The surface covered by the binder comprised a short strand, the loops around it and a neighbouring helical stretch of a putative bacterial ferredoxin-dependent glutamate synthase, possibly one domain of that enzyme. The binder was a 79-residue miniprotein. All structures and effects on binding described here were computed by a structure prediction model, and none was measured.

Target sequence: MVGERFAVRNSGAHAVVEGVGDHGCEYMTGGRVVILGRTGRNFAAGMSGGVAYVYDPDGELPANLNSEMVELETLDEDDADWLHGTIQVHVDATDSAVGQRILSDWSGQQRHFVKVMPRDYKRVLQAIALAERDGVDVDKAIMAAAHG

Starting binder: MTLTLEFTGTTPAGEPLPPTTLTYDVDSEEEAMDQFHEALREYFGLEPDSEVIISQKPDDELFVLDDDGNRYRVRISLN

Predicted starting complex, target first:
């Protein structure tokens, strides 16, 4: 079944899944992936872009993570708002029991999400923010950050 | 082996969309996964800034909410 590696090579969609096997988000280049359950081993291997959000109330993700290209972060307010809406879409579509439990206590449950952020992608995002603040060409800033 | 994707769906108003079936010959599960993601990208017109949301729980179906509010069910089989 292909579902275990669903998020592999995700480059343009947002996805919500309730767990993944080994090699989740492997070689991911874009999009946002929400995992409402367990991961397998070698999570985020080769992940160069996009963002993953993992529901990890037991703190198991660090042991499964390939940390060569990504770092773990806490959610900011925009992450939490986006996640809430996106999990609601998943619940509406699937009648997800885990999704419903998370949303029933969202203010308490959001602390259990871990943001998986590729270092290269973060560098590009930071370059965009500085370019917009300084009034310089965003496309050139992106190219410089990706090269550098 | 054969990867089959069956798309059904409805508009925001609840009207049925034409069903589509896509079939691919693949030589491995890895090839099936690559073809699966490419087929989704092409069918839904995915771009890096798309807001398409794909929902899956542990079964062989995806639910997709596209940028226009259409709701799809994608049934997946690999034999």
């Amino acid at each position: 079944m292909v579902g275990e590696r669903f998020a592999v090579r995700n480059s343009g969609a947002h996805a919500v899944v309730e767990g993944v096997g080994d090699h989740g988000c492997e070689y991911m280049t874009g999009g946002r992936v929400v995992i409402l359950g367990r991961t397998g081993r070698n999570f985020a291997a080769g992940m160069s872009g996009g963002v993953a959000y993992v529901y990890d109330p037991d703190g198991e993700l660090p042991a499964n993570l390939n940390s060569e290209m990504v770092e773990l972060e806490t959610l900011d307010e925009d992450d939490a708002d986006w996640l809430h809406g996106t999990i609601q879409v998943h619940v509406d579509a699937t009648d997800s029991a885990v999704g419903q439990r998370i949303l029933s206590d969202w203010s308490g449950q959001q602390r259990h999400f871990v943001k998986v952020m590729p270092r290269d992608y973060k560098r590009v995002l930071q370059a965009i923010a500085l370019a917009e603040r300084d009034g310089v060409d965003v496309d050139k800033a992106i190219m410089a950050a990706a090269h550098g | 082996m054969t990867l089959t994707l069956e798309f059904t769906g409805t508009t925001p108003a609840g009207e049925p969309l034409p069903p589509t079936t896509l079939t691919y010959d693949v030589d491995s599960e890895e090839e099936a996964m690559d073809q699966f993601h490419e087929a989704l990208r092409e069918y839904f017109g995915l771009e890096p800034d798309s807001e398409v949301i794909i929902s899956q729980k542990p079964d062989d179906e995806l639910f997709v909410l596209d940028d226009d509010g259409n709701r799809y069910r994608v049934r997946i089989s690999l034999n």

In the starting model, the binder's third strand ran alongside target H14 to V16, and side chains from its third and fourth strands met the target helix between T86 and T94. Its first helix lay against the target loop around F6. Each mutant was made from the best design so far, called the parent, and compared with it. Residues belong to the binder unless assigned to the target.

## Mutant 1: E51D

E51D left predicted affinity essentially unchanged, and the parent was kept. The loop residue E51 had formed a hydrogen bond with target H14, which the shorter aspartate only grazed. That bond therefore seemed dispensable, at least while the side chain stayed acidic.

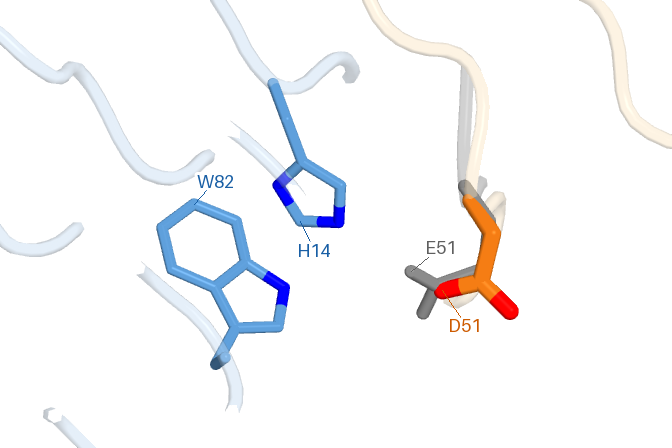
E51D beside target H14 and W82, with the old side chain in gray, the new one in orange and target residues in blue. Only one of the repeated predictions is pictured each time, with dashes for its possible hydrogen bonds; the text goes by what most predictions agree on, which may be fewer bonds.

## Mutant 2: M33I

M33I was neither superior nor inferior by the score and was not adopted. On the first helix, methionine had rested against target F6, whereas isoleucine leaned on target R5. One nonpolar side chain apparently served as well as the other.

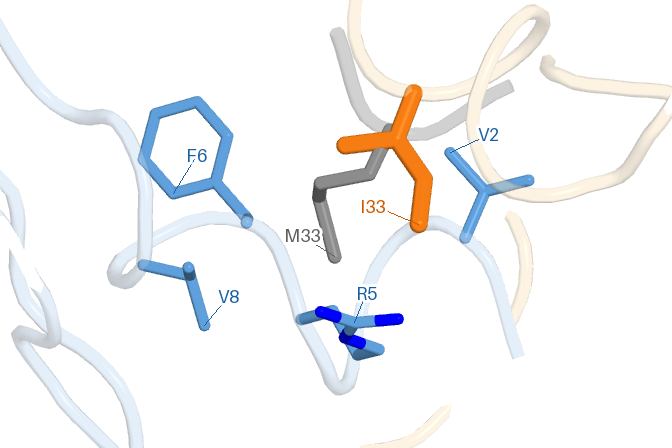
M33I with target V2, R5, F6 and V8.

## Mutant 3: I53N and S55N

With I53N and S55N, predicted affinity fell sharply. In the parent's third strand, I53 had packed against target T86 and V89, while S55 touched and hydrogen-bonded to target H90. The mutant could not be placed reliably. Asparagine is a poor substitute for a hydrophobic, strand-favoring isoleucine, but either change could have been responsible.

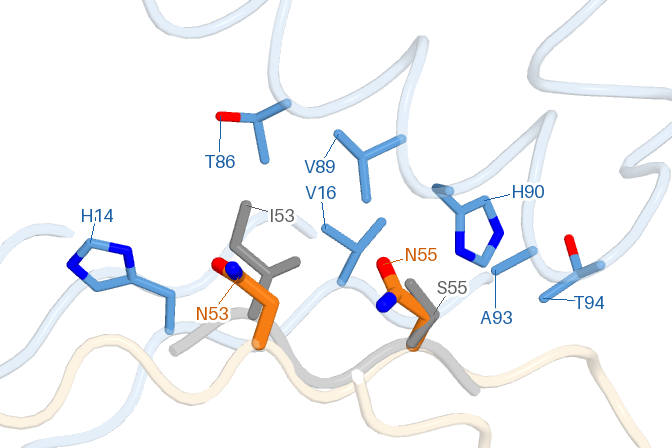
I53N and S55N among target H14, V16, T86, V89 and H90.

## Mutant 4: D34G and F63L

D34G with F63L was predicted to bind worse. Glycine removed the salt bridge from the first helix to target R9. On the fourth strand, F63 had covered target A93 and T94, but leucine reached only T94. Both losses were plausible causes, as was glycine's tendency to weaken helices.

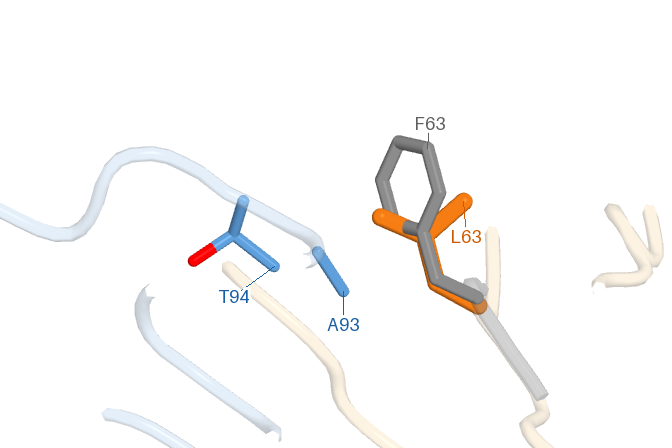
F63L next to target A93 and T94.

## Mutant 5: L40A

L40A was predicted to destabilize the complex severely, and no dependable binding pose emerged. L40, on the first helix, had made no consistent contact with the target, so lost contacts could not explain this. The leucine may have supported the binder's own core.

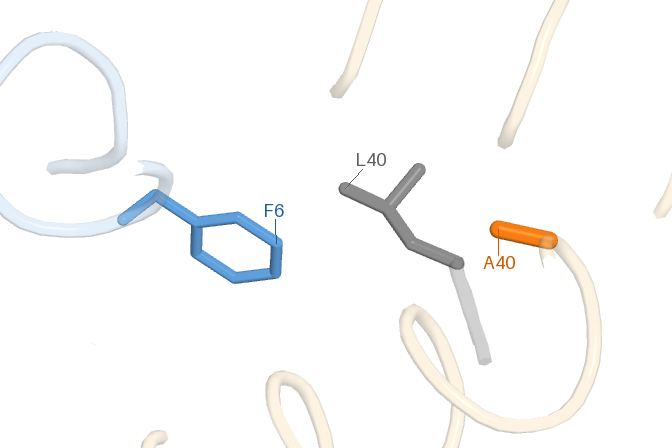
L40A near target F6.

## Mutant 6: E51L

E51L was inferior by the score. Leucine gave up the hydrogen bond to target H14 and hardly met that residue. Since aspartate had lost the same bond without penalty, the likelier cause was the exchange of a charged loop residue for a hydrophobic one.

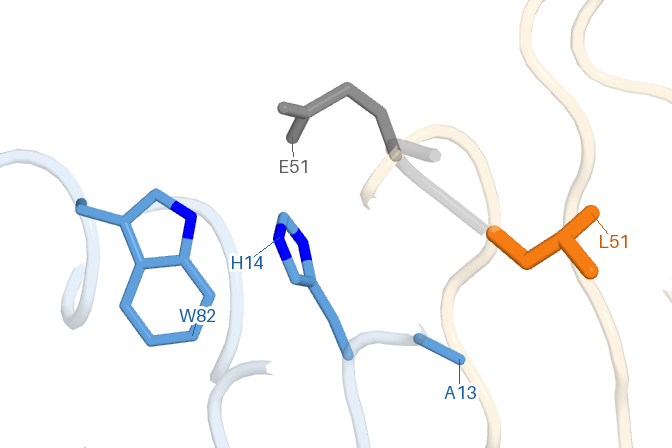
E51L with target A13, H14 and W82.

## Mutant 7: S55K

Predicted affinity dropped steeply with S55K. Serine had fitted against target H90 and hydrogen-bonded to it, whereas the lysine mutant had no trustworthy pose. A long, charged side chain probably could not be accommodated where the strand approached the target helix.

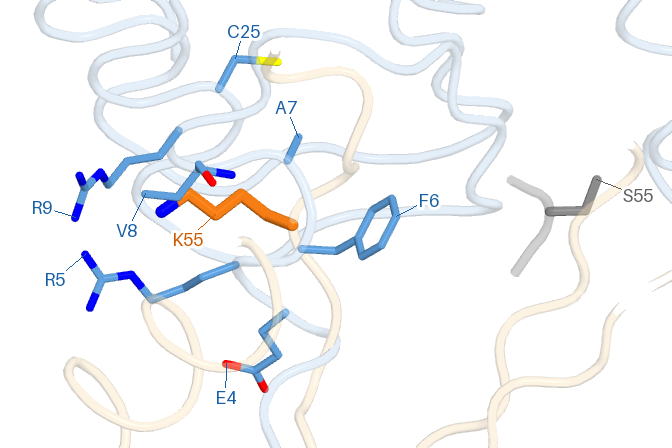
S55K laid onto the parent's pose, with target E4 to R9 and C25 drawn.

## Mutant 8: D59P

D59P was predicted to stabilize the complex and became the new parent. Neither residue at this loop position steadily touched the target. Nearby, Q56 gained packing against target V17, while K57 lost its hydrogen bond to the backbone of target T94 and F63 lost contact with that residue. These shifts did not clearly explain the gain; proline may have restricted the loop to a useful shape.

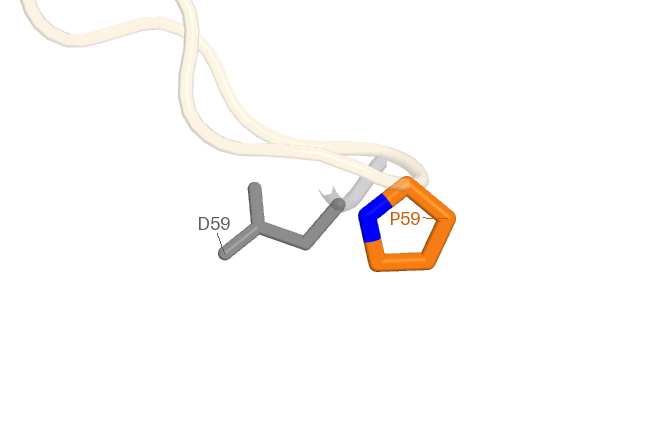
D59P, with no target residue close enough to be drawn.

## Mutant 9: K57D and L78K

The pair K57D and L78K was predicted to bind much worse. Aspartate kept lysine's contact with target T94 but also lay against target E18, bringing two negative charges together. On the fifth strand, L78K removed only a glancing contact with target M1. F63 regained target T94, and L65 left target V89. Repulsion was a plausible cause, though L78K might also have disturbed the fold.

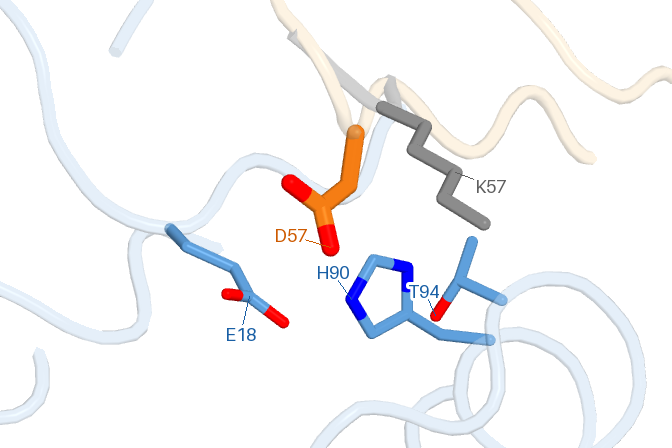
K57D with target E18, H90 and T94.

## Mutant 10: L62V and L65K

L62V together with L65K lowered predicted affinity. These fourth-strand leucines had packed against target F6 and V89, respectively, and neither replacement held a contact. New packing of M33 on target F6 and R9, and of H37 on target A7, apparently did not compensate for the shortened and charged side chains.

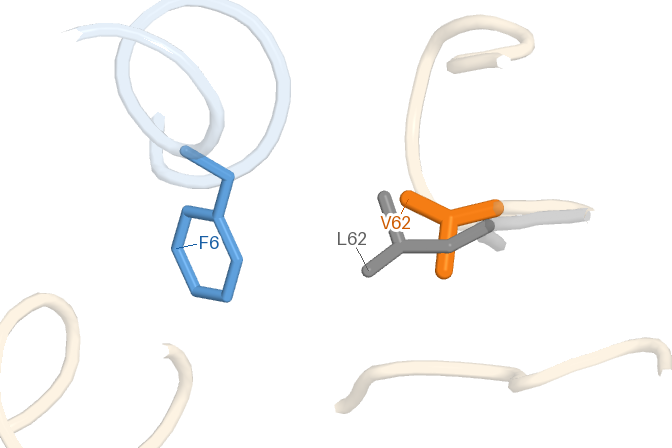
L62V beside target F6.

## Mutant 11: D34Y and S55T

The mutant carrying D34Y and S55T was inferior by the score. Threonine preserved serine's packing and hydrogen bond with target H90, but tyrosine lost the salt bridge to target R9, and K57 slipped off target T94. This echoed the D34G mutant, although neither tested position 34 alone.

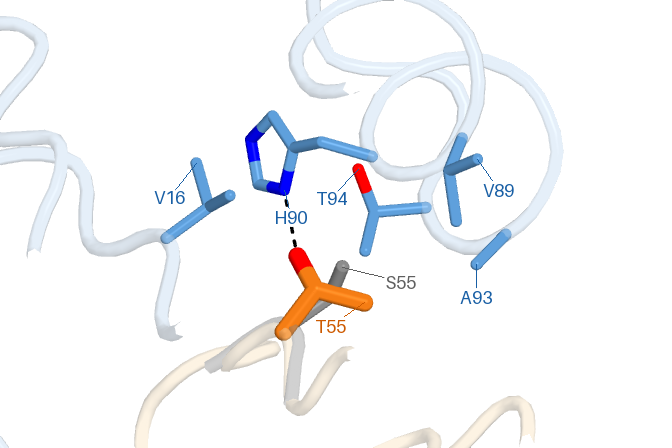
S55T with target V16, V89, H90, A93 and T94.

## Mutant 12: E47T and P58K

Predicted affinity rose with E47T and P58K, and both loop substitutions were carried forward. E47 had brushed target S11 and G12, threonine brushed only G12, and position 58 made no steady contact before or after. Elsewhere, K57 gained packing on target E18 and recovered its hydrogen bond to the target T94 backbone, and F63 returned to T94. S55 lost its hydrogen bond to target H90, and Q56 left target V17. Any benefit seemed indirect and could not be assigned to one substitution.

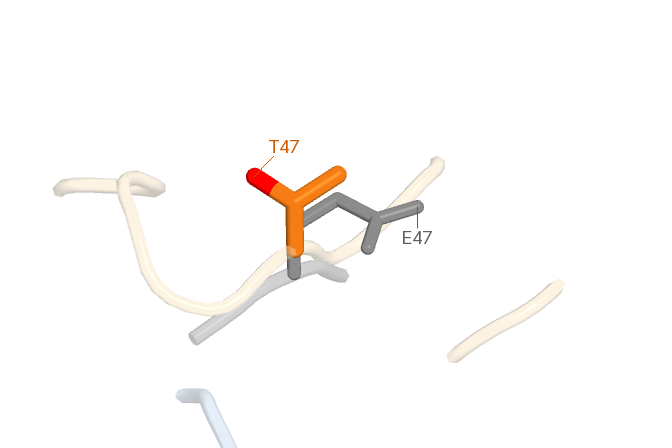
E47T, with no target residue near enough to appear.

## Mutant 13: L46I and I76V

L46I and I76V made no appreciable difference to predicted affinity, so the parent stood. Isoleucine retained the loop's contact with target A13 and added target G12. On the fifth strand, valine just reached target M1, where I76 had made no lasting contact. Both changes conserved hydrophobic character, which may explain the tolerance.

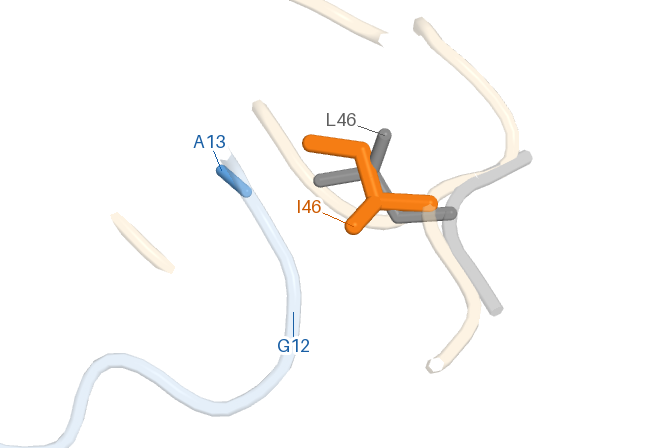
L46I against target G12 and A13.

## Mutant 14: R41E and I53K

Combining R41E with I53K was predicted to destabilize the complex greatly. Position 41, on the first helix, remained marginal: arginine had skimmed target S11, and glutamate skimmed target R9 to S11. Lysine at 53 kept target V89 but lost T86, and L65 also left V89. E51 traded its hydrogen bond to target H14 for packing, while S55 regained its bond to target H90. As with I53N, the result suggested a need for a hydrophobic side chain at 53, without isolating it.

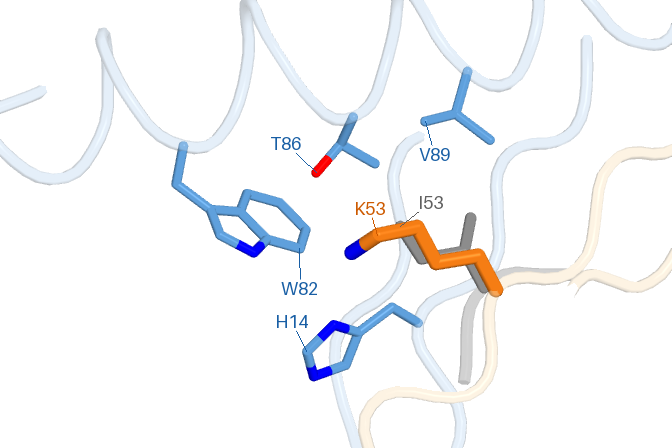
I53K among target H14, W82, T86 and V89.

## Mutant 15: H37N

H37N was predicted to bind about as well as the parent and was not retained. In this parent, the first-helix histidine packed against target R9; asparagine only lightly touched target F6 and R9. The histidine's contact evidently added little.

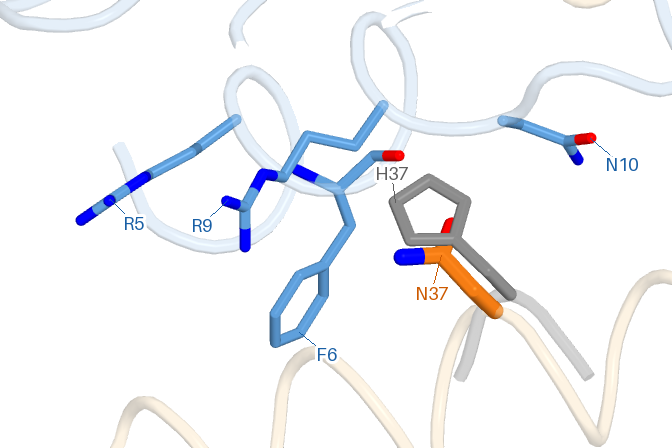
H37N with target R5, F6, R9 and N10.

## Mutant 16: V52A and K57A

V52A with K57A was superior by the score, and this mutant became the parent. A52 kept valine's hydrogen bond to target H14, which involved only the two backbones. A57 still packed against target E18 and T94, though lysine's hydrogen bond to the T94 backbone disappeared. I53 gained contact with target H14, and I54 lost target A13. Smaller side chains may have let the strand settle better, but their separate effects were unknown.

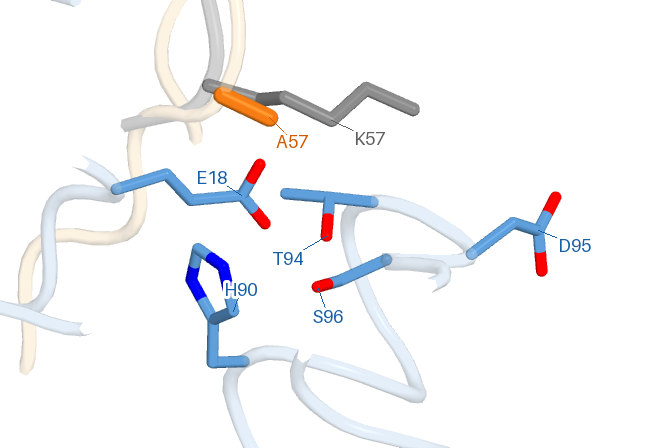
K57A near target E18, H90, T94, D95 and S96.

## Mutant 17: S50V

With S50V, predicted affinity fell. The loop serine had sat against target A13, whereas valine merely grazed target G12. L46 also lost target A13, and I53 lost target H14, suggesting that the branched side chain displaced the loop.

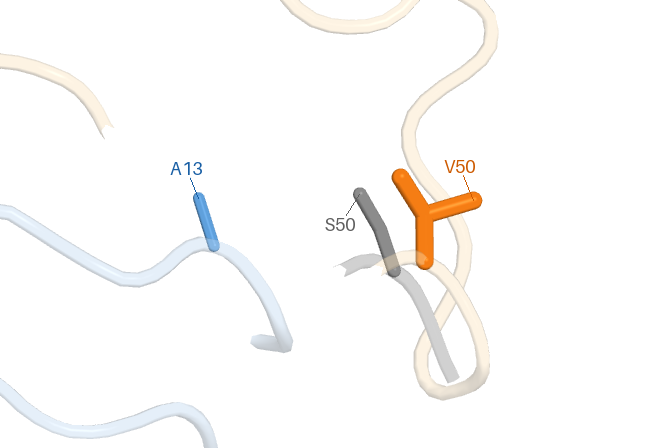
S50V beside target A13.

## Mutant 18: S55Y

S55Y was predicted to bind worse. Tyrosine touched target V16, V89 and H90, where serine had touched only H90, but the binder shifted. The hydrogen bonds from E51 and A52 to target H14 were lost, as was I53's packing on target T86, although the S50 backbone gained a bond to H14. The ring probably pushed the strand out of place.

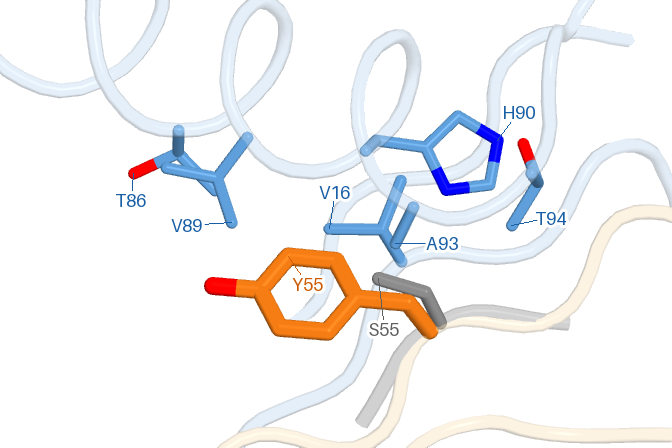
S55Y among target V16, T86, V89, H90, A93 and T94.

## What the predictions favored

The best design was mutant 16, which carried E47T, V52A, K57A, P58K and D59P and was predicted to bind far better than the starting binder.

Final binder: MTLTLEFTGTTPAGEPLPPTTLTYDVDSEEEAMDQFHEALREYFGLTPDSEAIISQAKPDELFVLDDDGNRYRVRISLN

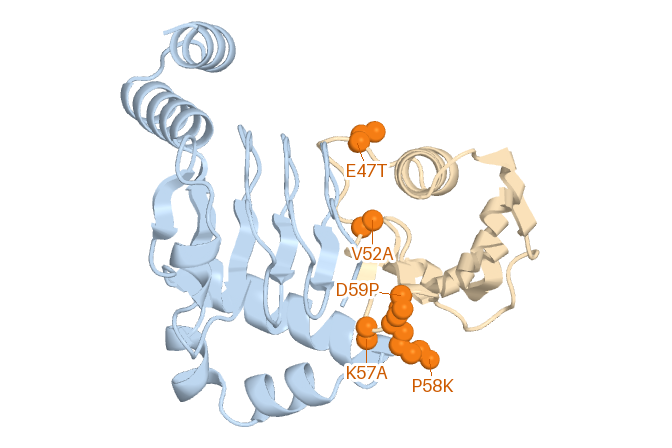
The final complex, with the target in pale blue, the binder in pale orange and the side chains that differ from the start as orange spheres.

Its confidently modelled interface centred on backbone hydrogen bonds from A52, I54 and Q56 to target H14 and V16. Against the target helix, I53 covered T86 and V89, L65 met V89, S55 met H90, and F63 covered A93 and T94. At the edges, L46 and S50 touched target A13, and E30 formed a salt bridge with target R5.

The predictions favored keeping that strand pairing, with sizeable hydrophobic side chains at 53, 63 and 65, although those positions were changed only in double mutants. They favored small residues at 50 and 55, an acid at 51 and leucine at 40. All retained substitutions lay in binder loops, including proline at 59 and, as a pair, alanines at 52 and 57. They disfavored long or bulky side chains at 55 and, less certainly, polar ones at 53 or a negative charge at 57 beside target E18. Extra contacts brought no predicted benefit when they came at the cost of the strand's fit.